# Editing a nanobody against Tip elongation aberrant protein 1

The target was Tip elongation aberrant protein 1 from Thelohanellus kitauei.

Target sequence, possibly a single domain: MSETNEYPGLENRLHHSMTSIREFLIIYGGYDNNTGEERNELWSYNTISDVWKRYPTPIGIKDTCLSSSICSVGNIVYLFGGDCFEEDDYRQGNSLVSFNLTNGSWEILYSNTDDYDDNTPPPMCGNLLFYHKQSLYVLGGFHGSVNIDKMYKFCLNTATWSIVAQNGVKPTFDSQIFGTVFKNK

Starting nanobody, numbered sequentially rather than by an antibody scheme: QVQLVESGGGLVQAGGSLRLSCAASGFIFGIFVMNWFRRAPGKEREFVAAIDLESGTTFYTDSVQGRFTISRDHAKNTVSLQMNSLRPEDTAVYYCAALSEEGEGAFLYWGQGTRVTVSA

The predicted pose of the binder on its target:
Amino acid sequence: MSETNEYPGLENRLHHSMTSIREFLIIYGGYDNNTGEERNELWSYNTISDVWKRYPTPIGIKDTCLSSSICSVGNIVYLFGGDCFEEDDYRQGNSLVSFNLTNGSWEILYSNTDDYDDNTPPPMCGNLLFYHKQSLYVLGGFHGSVNIDKMYKFCLNTATWSIVAQNGVKPTFDSQIFGTVFKNK
Amino acid sequence: QVQLVESGGGLVQAGGSLRLSCAASGFIFGIFVMNWFRRAPGKEREFVAAIDLESGTTFYTDSVQGRFTISRDHAKNTVSLQMNSLRPEDTAVYYCAALSEEGEGAFLYWGQGTRVTVSA
């Protein structure tokens, strides 16, 4: 039995991601504002027992731990994308990984790639990740400094991405122009 | 086929509030997520808020967290966006979007938009 509980120092943590599984609060990534150190790790907090547990991210599983999107289903945590600063080298990812809270294991569902197309998500941060009927959906976020207005679906059964088809009335040319006539003074 | 109609836009002073509504019609039984997006002057469309209609779980972009509240009404075919503590940078055309499960696919339907202007 460990005599010392580890504690993540959340009051000094920035750009981490959070979700819950029953009584557990799950925290992934971020950086320590005091040291500037990126914390590529997952924490669970049992809200009943008041116990923190740390799960380091294995080397090679996921290297982008800032502003990753997160969701949970049952005992599984899903993590997508995010930013990384390695020394002076800024990068974004488009990997999708899972963490199993039951046994502490990690799995790569989709590896980082620079070879993405219209049907697969580019590297990004700050998107929404949610689950529906055997699929994960990626909505919004930033690729570099550019907002993403597409939605991507990942089928868990086939491990494949697709773009969500968009139907409906497109804004007219005048609707786009309305954004430029706002100027007040 | 799903049709979405937004309403409730208008002119408001900074610090004020507005409530947007989105009414869905047509084949609404497949809709499982309702969304709000916005397009500010000279910018791309960006995500604002979403609600999962099965679980009631809500999602927000960071810049509106704590100020905006997405909710569904009792009828399940209308979604609202309560916007409080409005700022000039919230000025945009706000679009309702519905994610619908249809057969083996998922489709994202868009409304026409409603204009929100926040004056300094």

Every structure and outcome described here was computed rather than measured.

## Trial 1: F32V and L99E

Together, F32V and L99E were predicted to be strongly deleterious. The binder's Phe32, in CDR1, had rested against target Phe130, His132 and Tyr137, while its Leu99, in CDR3, met target Phe130, Tyr137 and Met151. The variant could not be placed confidently. Shrinking one side chain and charging the other probably spoiled the cover over this largely nonpolar patch, though their effects could not be separated.

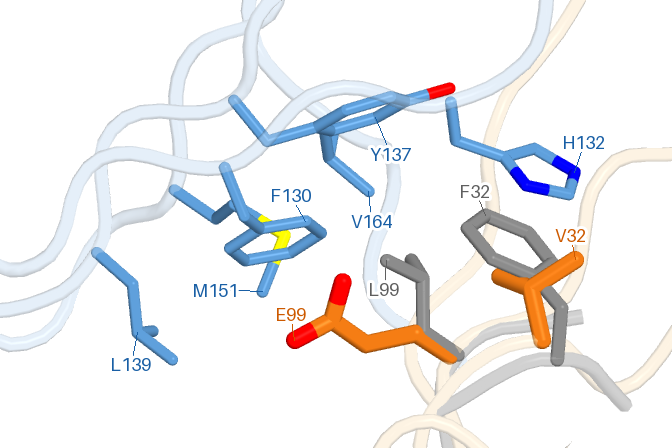
F32V and L99E are overlaid on the earlier pose, with old side chains gray, new ones orange and target residues, including Phe130, His132 and Tyr137, blue. These views use one predicted model apiece and draw its polar contacts as dashes; some don't hold up in repeat predictions, and the text doesn't count them.

## Trial 2: L108Y

L108Y gave a poorer predicted binder. In CDR3, Leu108 had touched target Met151 and Gln166, and its backbone had hydrogen-bonded to the backbone of target Ala165 and Asn167. No reliable pose emerged with tyrosine, whose larger ring may have been awkward where the two chains ran so close.

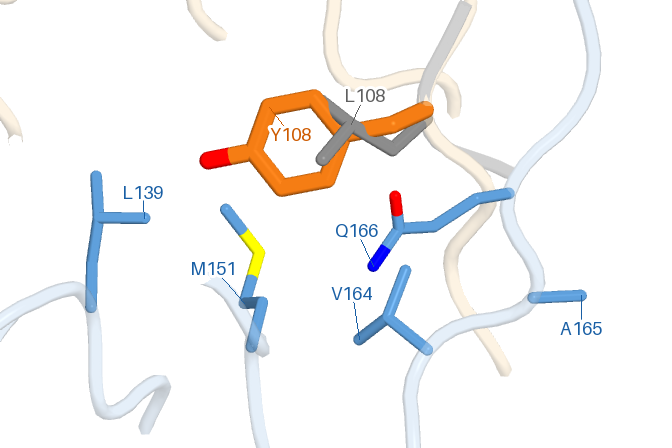
L108Y is overlaid on the earlier pose beside target Met151, Ala165 and Gln166.

## Trial 3: A50E and F59R

The CDR2 edits A50E and F59R were expected to hurt considerably. Binder Phe59 had leaned on target Leu128, which binder Ala50 only grazed. The variant had no dependable pose. A leucine side chain offers charged groups nothing in return for the water they lose, so either edit could have been responsible.

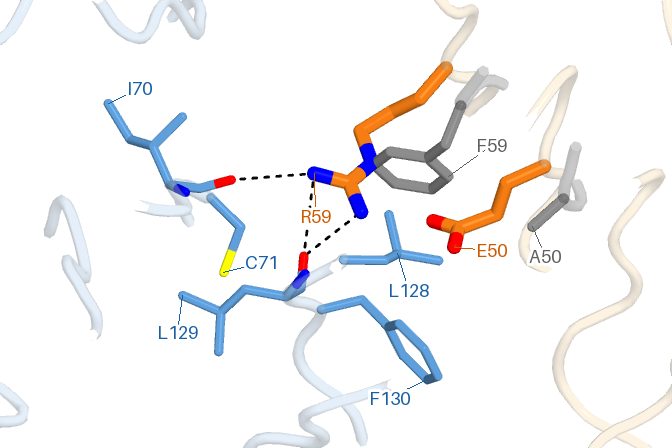
A50E and F59R are shown with target Leu128, Leu129 and Phe130.

## Trial 4: L99D and L108Y

Combining L99D with L108Y produced a far poorer predicted binder. Both binder leucines had contacted target Met151, and the one at 99 also reached target Phe130 and Tyr137. The new contacts were uncertain, but L108Y alone had cost less, suggesting that Asp99 added its own penalty by bringing charge to a hydrophobic surface.

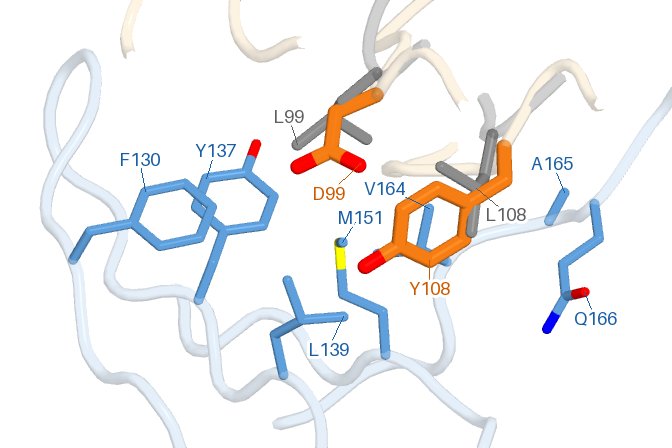
L99D and L108Y are overlaid on the earlier pose near target Phe130, Tyr137 and Met151.

## Trial 5: E101Q and Y109L

E101Q with Y109L was predicted to be deleterious. In CDR3, Glu101 had made a hydrogen bond to target His132 and a salt bridge to target Lys133, whereas Tyr109 of the same loop scarcely reached target Asn167. Glutamine can hydrogen-bond but lacks the charge for a salt bridge. That loss may have mattered, although the paired edits and the lack of a trustworthy pose left the cause open.

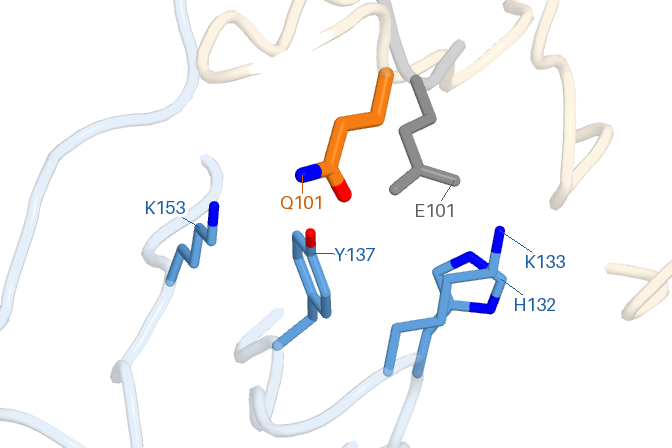
E101Q is overlaid on the earlier pose beside target His132, Lys133 and Lys153.

## Trial 6: A106L

On its own, A106L was expected to hurt badly. The methyl group of Ala106, in CDR3, had sat against target Tyr137 and Val164, and the leucine variant found no convincing placement. Since both side chains are nonpolar, a shortage of room was the likelier explanation.

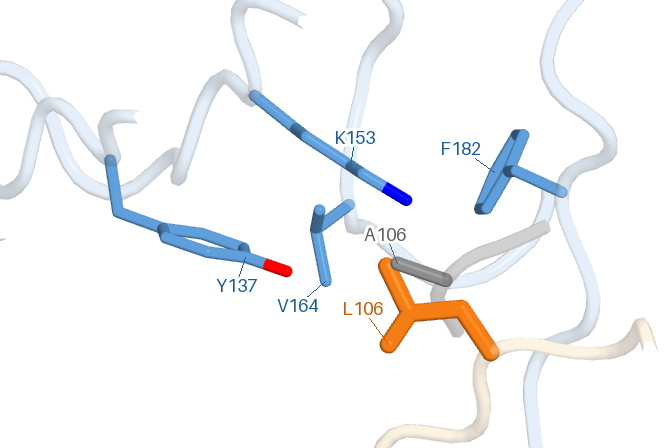
A106L is shown with target Tyr137, Lys153 and Val164.

## Trial 7: L108D

L108D made a much poorer predicted binder, so the starting design remained the parent sequence. No pose could be assigned with confidence. Aspartate would have replaced the binder leucine's nonpolar contact with target Met151 by a charge, which was probably costly to bury beside the paired backbones.

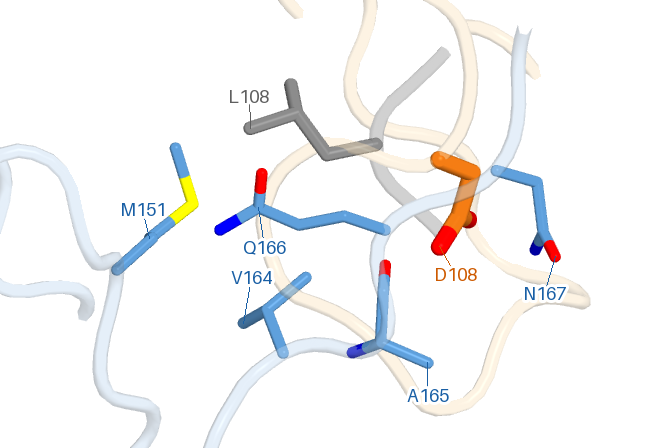
L108D is overlaid on the earlier pose near target Met151, Ala165 and Asn167.

## Trial 8: F107Y and L108V

F107Y and L108V were predicted to be beneficial, and both were carried into the parent sequence. Binder Tyr107 kept the old ring's contacts with target Ala165 and Asn167. Binder Val108 preserved the backbone hydrogen bonds and touched target Val164 as well as Met151 and Gln166.

The pose shifted, bringing the binder's framework Phe37 against target Asp149 and Met151, and its Arg45 against that same aspartate. Meanwhile, binder Leu99 left target Met151, and binder Glu101 lost its salt bridge to target Lys133. Valine is compact and favors an extended backbone, which may have suited this pairing, but neither edit was tested alone.

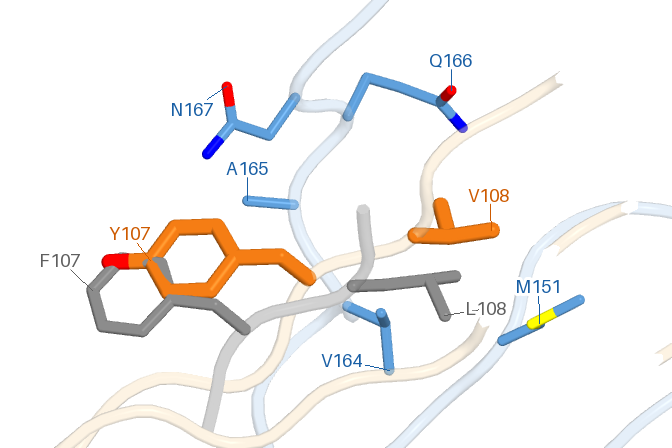
F107Y and L108V are shown with target Met151, Val164, Ala165 and Asn167.

## Trial 9: E101I

Against the new parent sequence, E101I was predicted to be highly deleterious. Binder Glu101 had been hydrogen-bonded to target His132, with its salt bridge now going to target Lys153. Isoleucine instead lay against target His132 and Tyr137 in a different pose. Nonpolar contact apparently could not replace the polar interactions near these lysines.

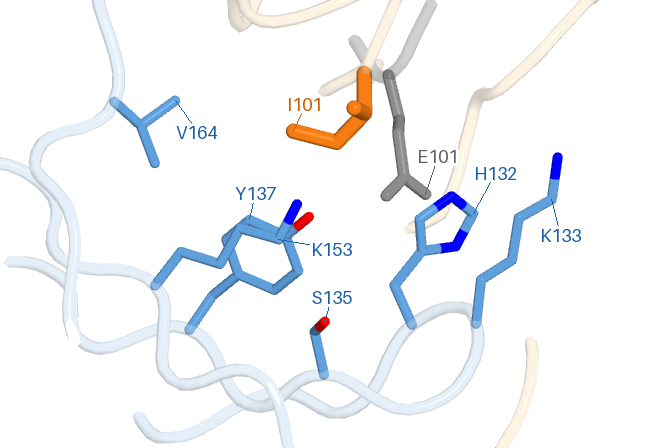
E101I is shown with target His132, Lys133, Tyr137 and Lys153.

## Trial 10: A106P and V108F

The pair A106P and V108F was expected to hurt. Binder Pro106 still met target Tyr137 and Val164 and added Lys153, but the backbone hydrogen bond to target Ala165 disappeared. Binder Phe108 exchanged target Val164 for Leu139. Elsewhere, the binder's Phe37, Leu99 and Glu104 lost their respective contacts with target Asp149, Val164 and Lys153. Proline's rigidity or phenylalanine's bulk may have disturbed the seating of the loop.

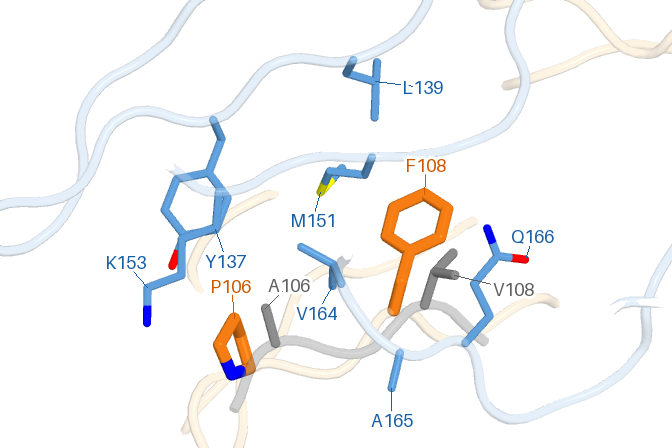
A106P and V108F are shown with target Tyr137, Leu139, Lys153 and Val164.

## Trial 11: F32T

With F32T, the nanobody became a far poorer predicted binder. Its Phe32 had spanned target Phe130, His132 and Tyr137, and the variant lacked a credible pose. Small, polar threonine presumably could not reproduce the broad contact of one ring against others.

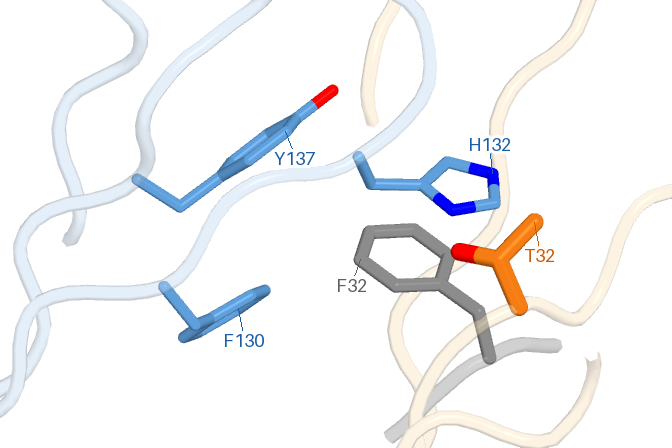
F32T is shown with target Phe130, His132 and Tyr137.

## Trial 12: G105E

G105E was expected to help greatly, and it joined the parent sequence. In CDR3, Gly105 had only brushed target Lys153, and the glutamate made no consistent target contact. Elsewhere, binder Glu44 gained a contact with target Val146, and binder Glu101 recovered its salt bridge to target Lys133.

Direct contacts at the edited position did not explain the gain. Replacing flexible glycine may have steadied the loop, or the negative charge may have complemented the nearby target lysines.

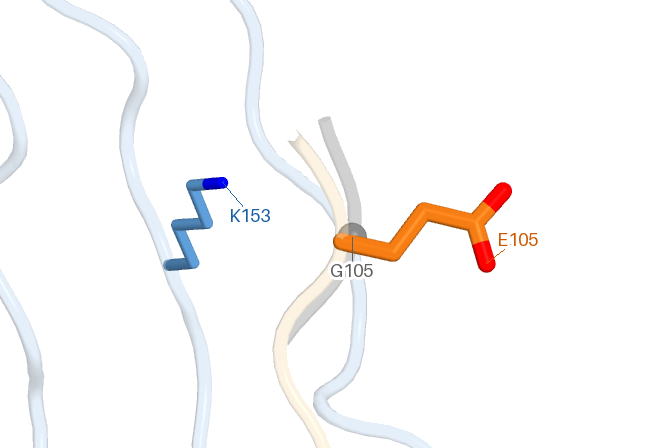
G105E is shown with target Lys153.

## Trial 13: F32Y

F32Y was predicted to be strongly deleterious. Binder Tyr32 retained the contacts with target Phe130, His132 and Tyr137 and added a hydrogen bond to the last, so the contacts did not account for the result. One possibility was that stripping water from the hydroxyl cost more than the new bond repaid.

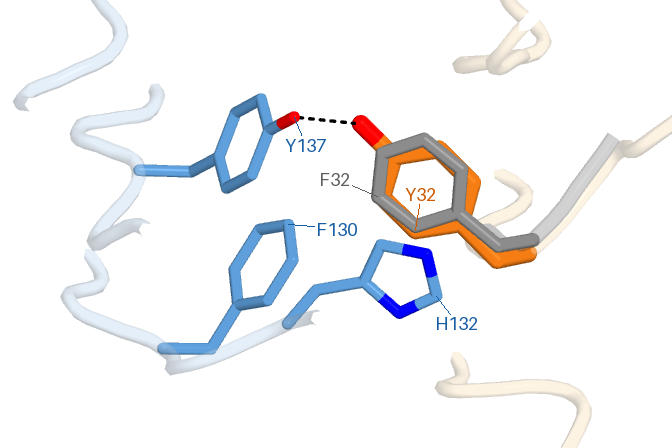
F32Y is shown with target Phe130, His132 and Tyr137.

## Trial 14: V108Y and Y109L

V108Y and Y109L together yielded a much poorer predicted binder. Binder Tyr108 kept valine's contacts and added a hydrogen bond to target Gln166. However, binder Tyr109 had by now settled against target Asn167 and Gly168, and leucine merely skimmed the asparagine. The pose shifted, and binder Leu99 and Ala106 both lost target Val164. Extra bulk at 108, the missing ring at 109, or both may have been to blame.

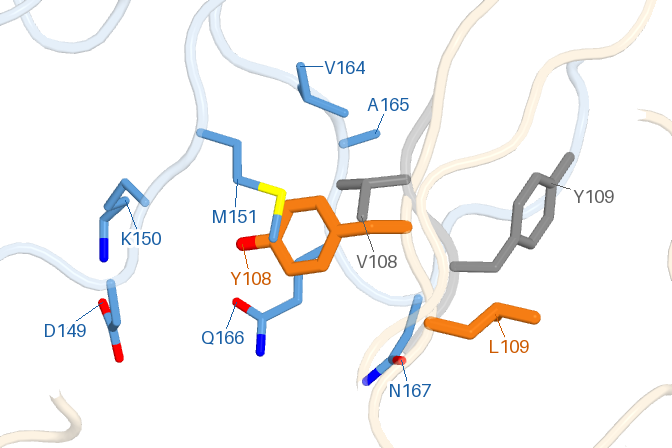
V108Y and Y109L are shown with target Met151, Val164, Gln166 and Asn167.

## Trial 15: Y107V and V108L

Y107V with V108L was expected to hurt substantially. Binder Val107 held on to target Ala165 but lost Asn167, and the restored binder Leu108 lost target Val164. In the binder's framework, Trp110 gained a hydrogen bond to target Gln166, but its Phe37 parted from target Asp149 and Met151, and its Glu44 from target Val146. These losses suggested that the two loop positions jointly influenced how the framework met the target.

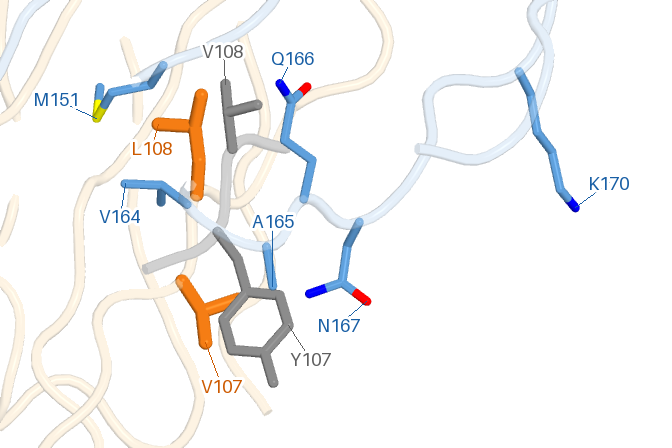
Y107V and V108L are shown with target Met151, Val164, Ala165 and Asn167.

## The resulting design

The best design came from trial 12 and carried G105E, F107Y and L108V. It was a far better predicted binder than the start, with a moderately confident modelled interface.

Final sequence: QVQLVESGGGLVQAGGSLRLSCAASGFIFGIFVMNWFRRAPGKEREFVAAIDLESGTTFYTDSVQGRFTISRDHAKNTVSLQMNSLRPEDTAVYYCAALSEEGEEAYVYWGQGTRVTVSA

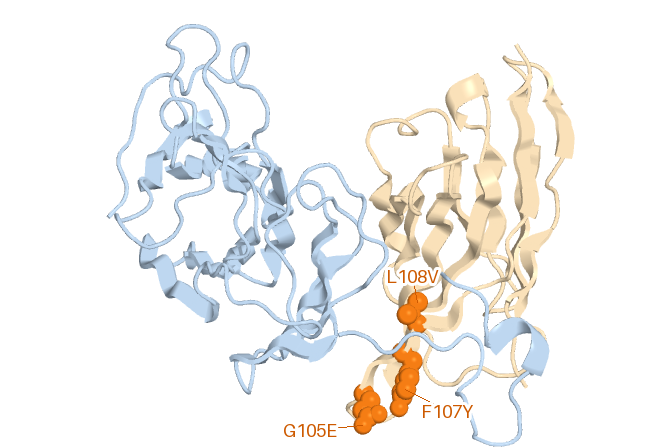
The whole final complex is shown with the target pale blue, the binder pale orange and the side chains changed from the start as orange spheres.

## What this target wants from a binder

The predictions favored nonpolar cover for target Phe130 and Tyr137, supplied by the binder's Phe32 and Leu99, and for target Leu128, supplied by its Phe47 and Phe59. Near target His132 and the lysines they favored glutamate at binder position 101, and also at 105, where the benefit appeared indirect.

Along target Val164 to Gly168, the preferred CDR3 paired its backbone with the target's, using a small alanine at 106, a compact valine at 108 and tyrosines at 107 and 109. The evidence for those last three came only from paired edits.

Designs fared worse in the predictions when they put charge against the nonpolar patches, enlarged position 106, placed a ring at 108, neutralized Glu101 or replaced Phe32, even with tyrosine. An added hydrogen bond was not enough to make a better predicted binder.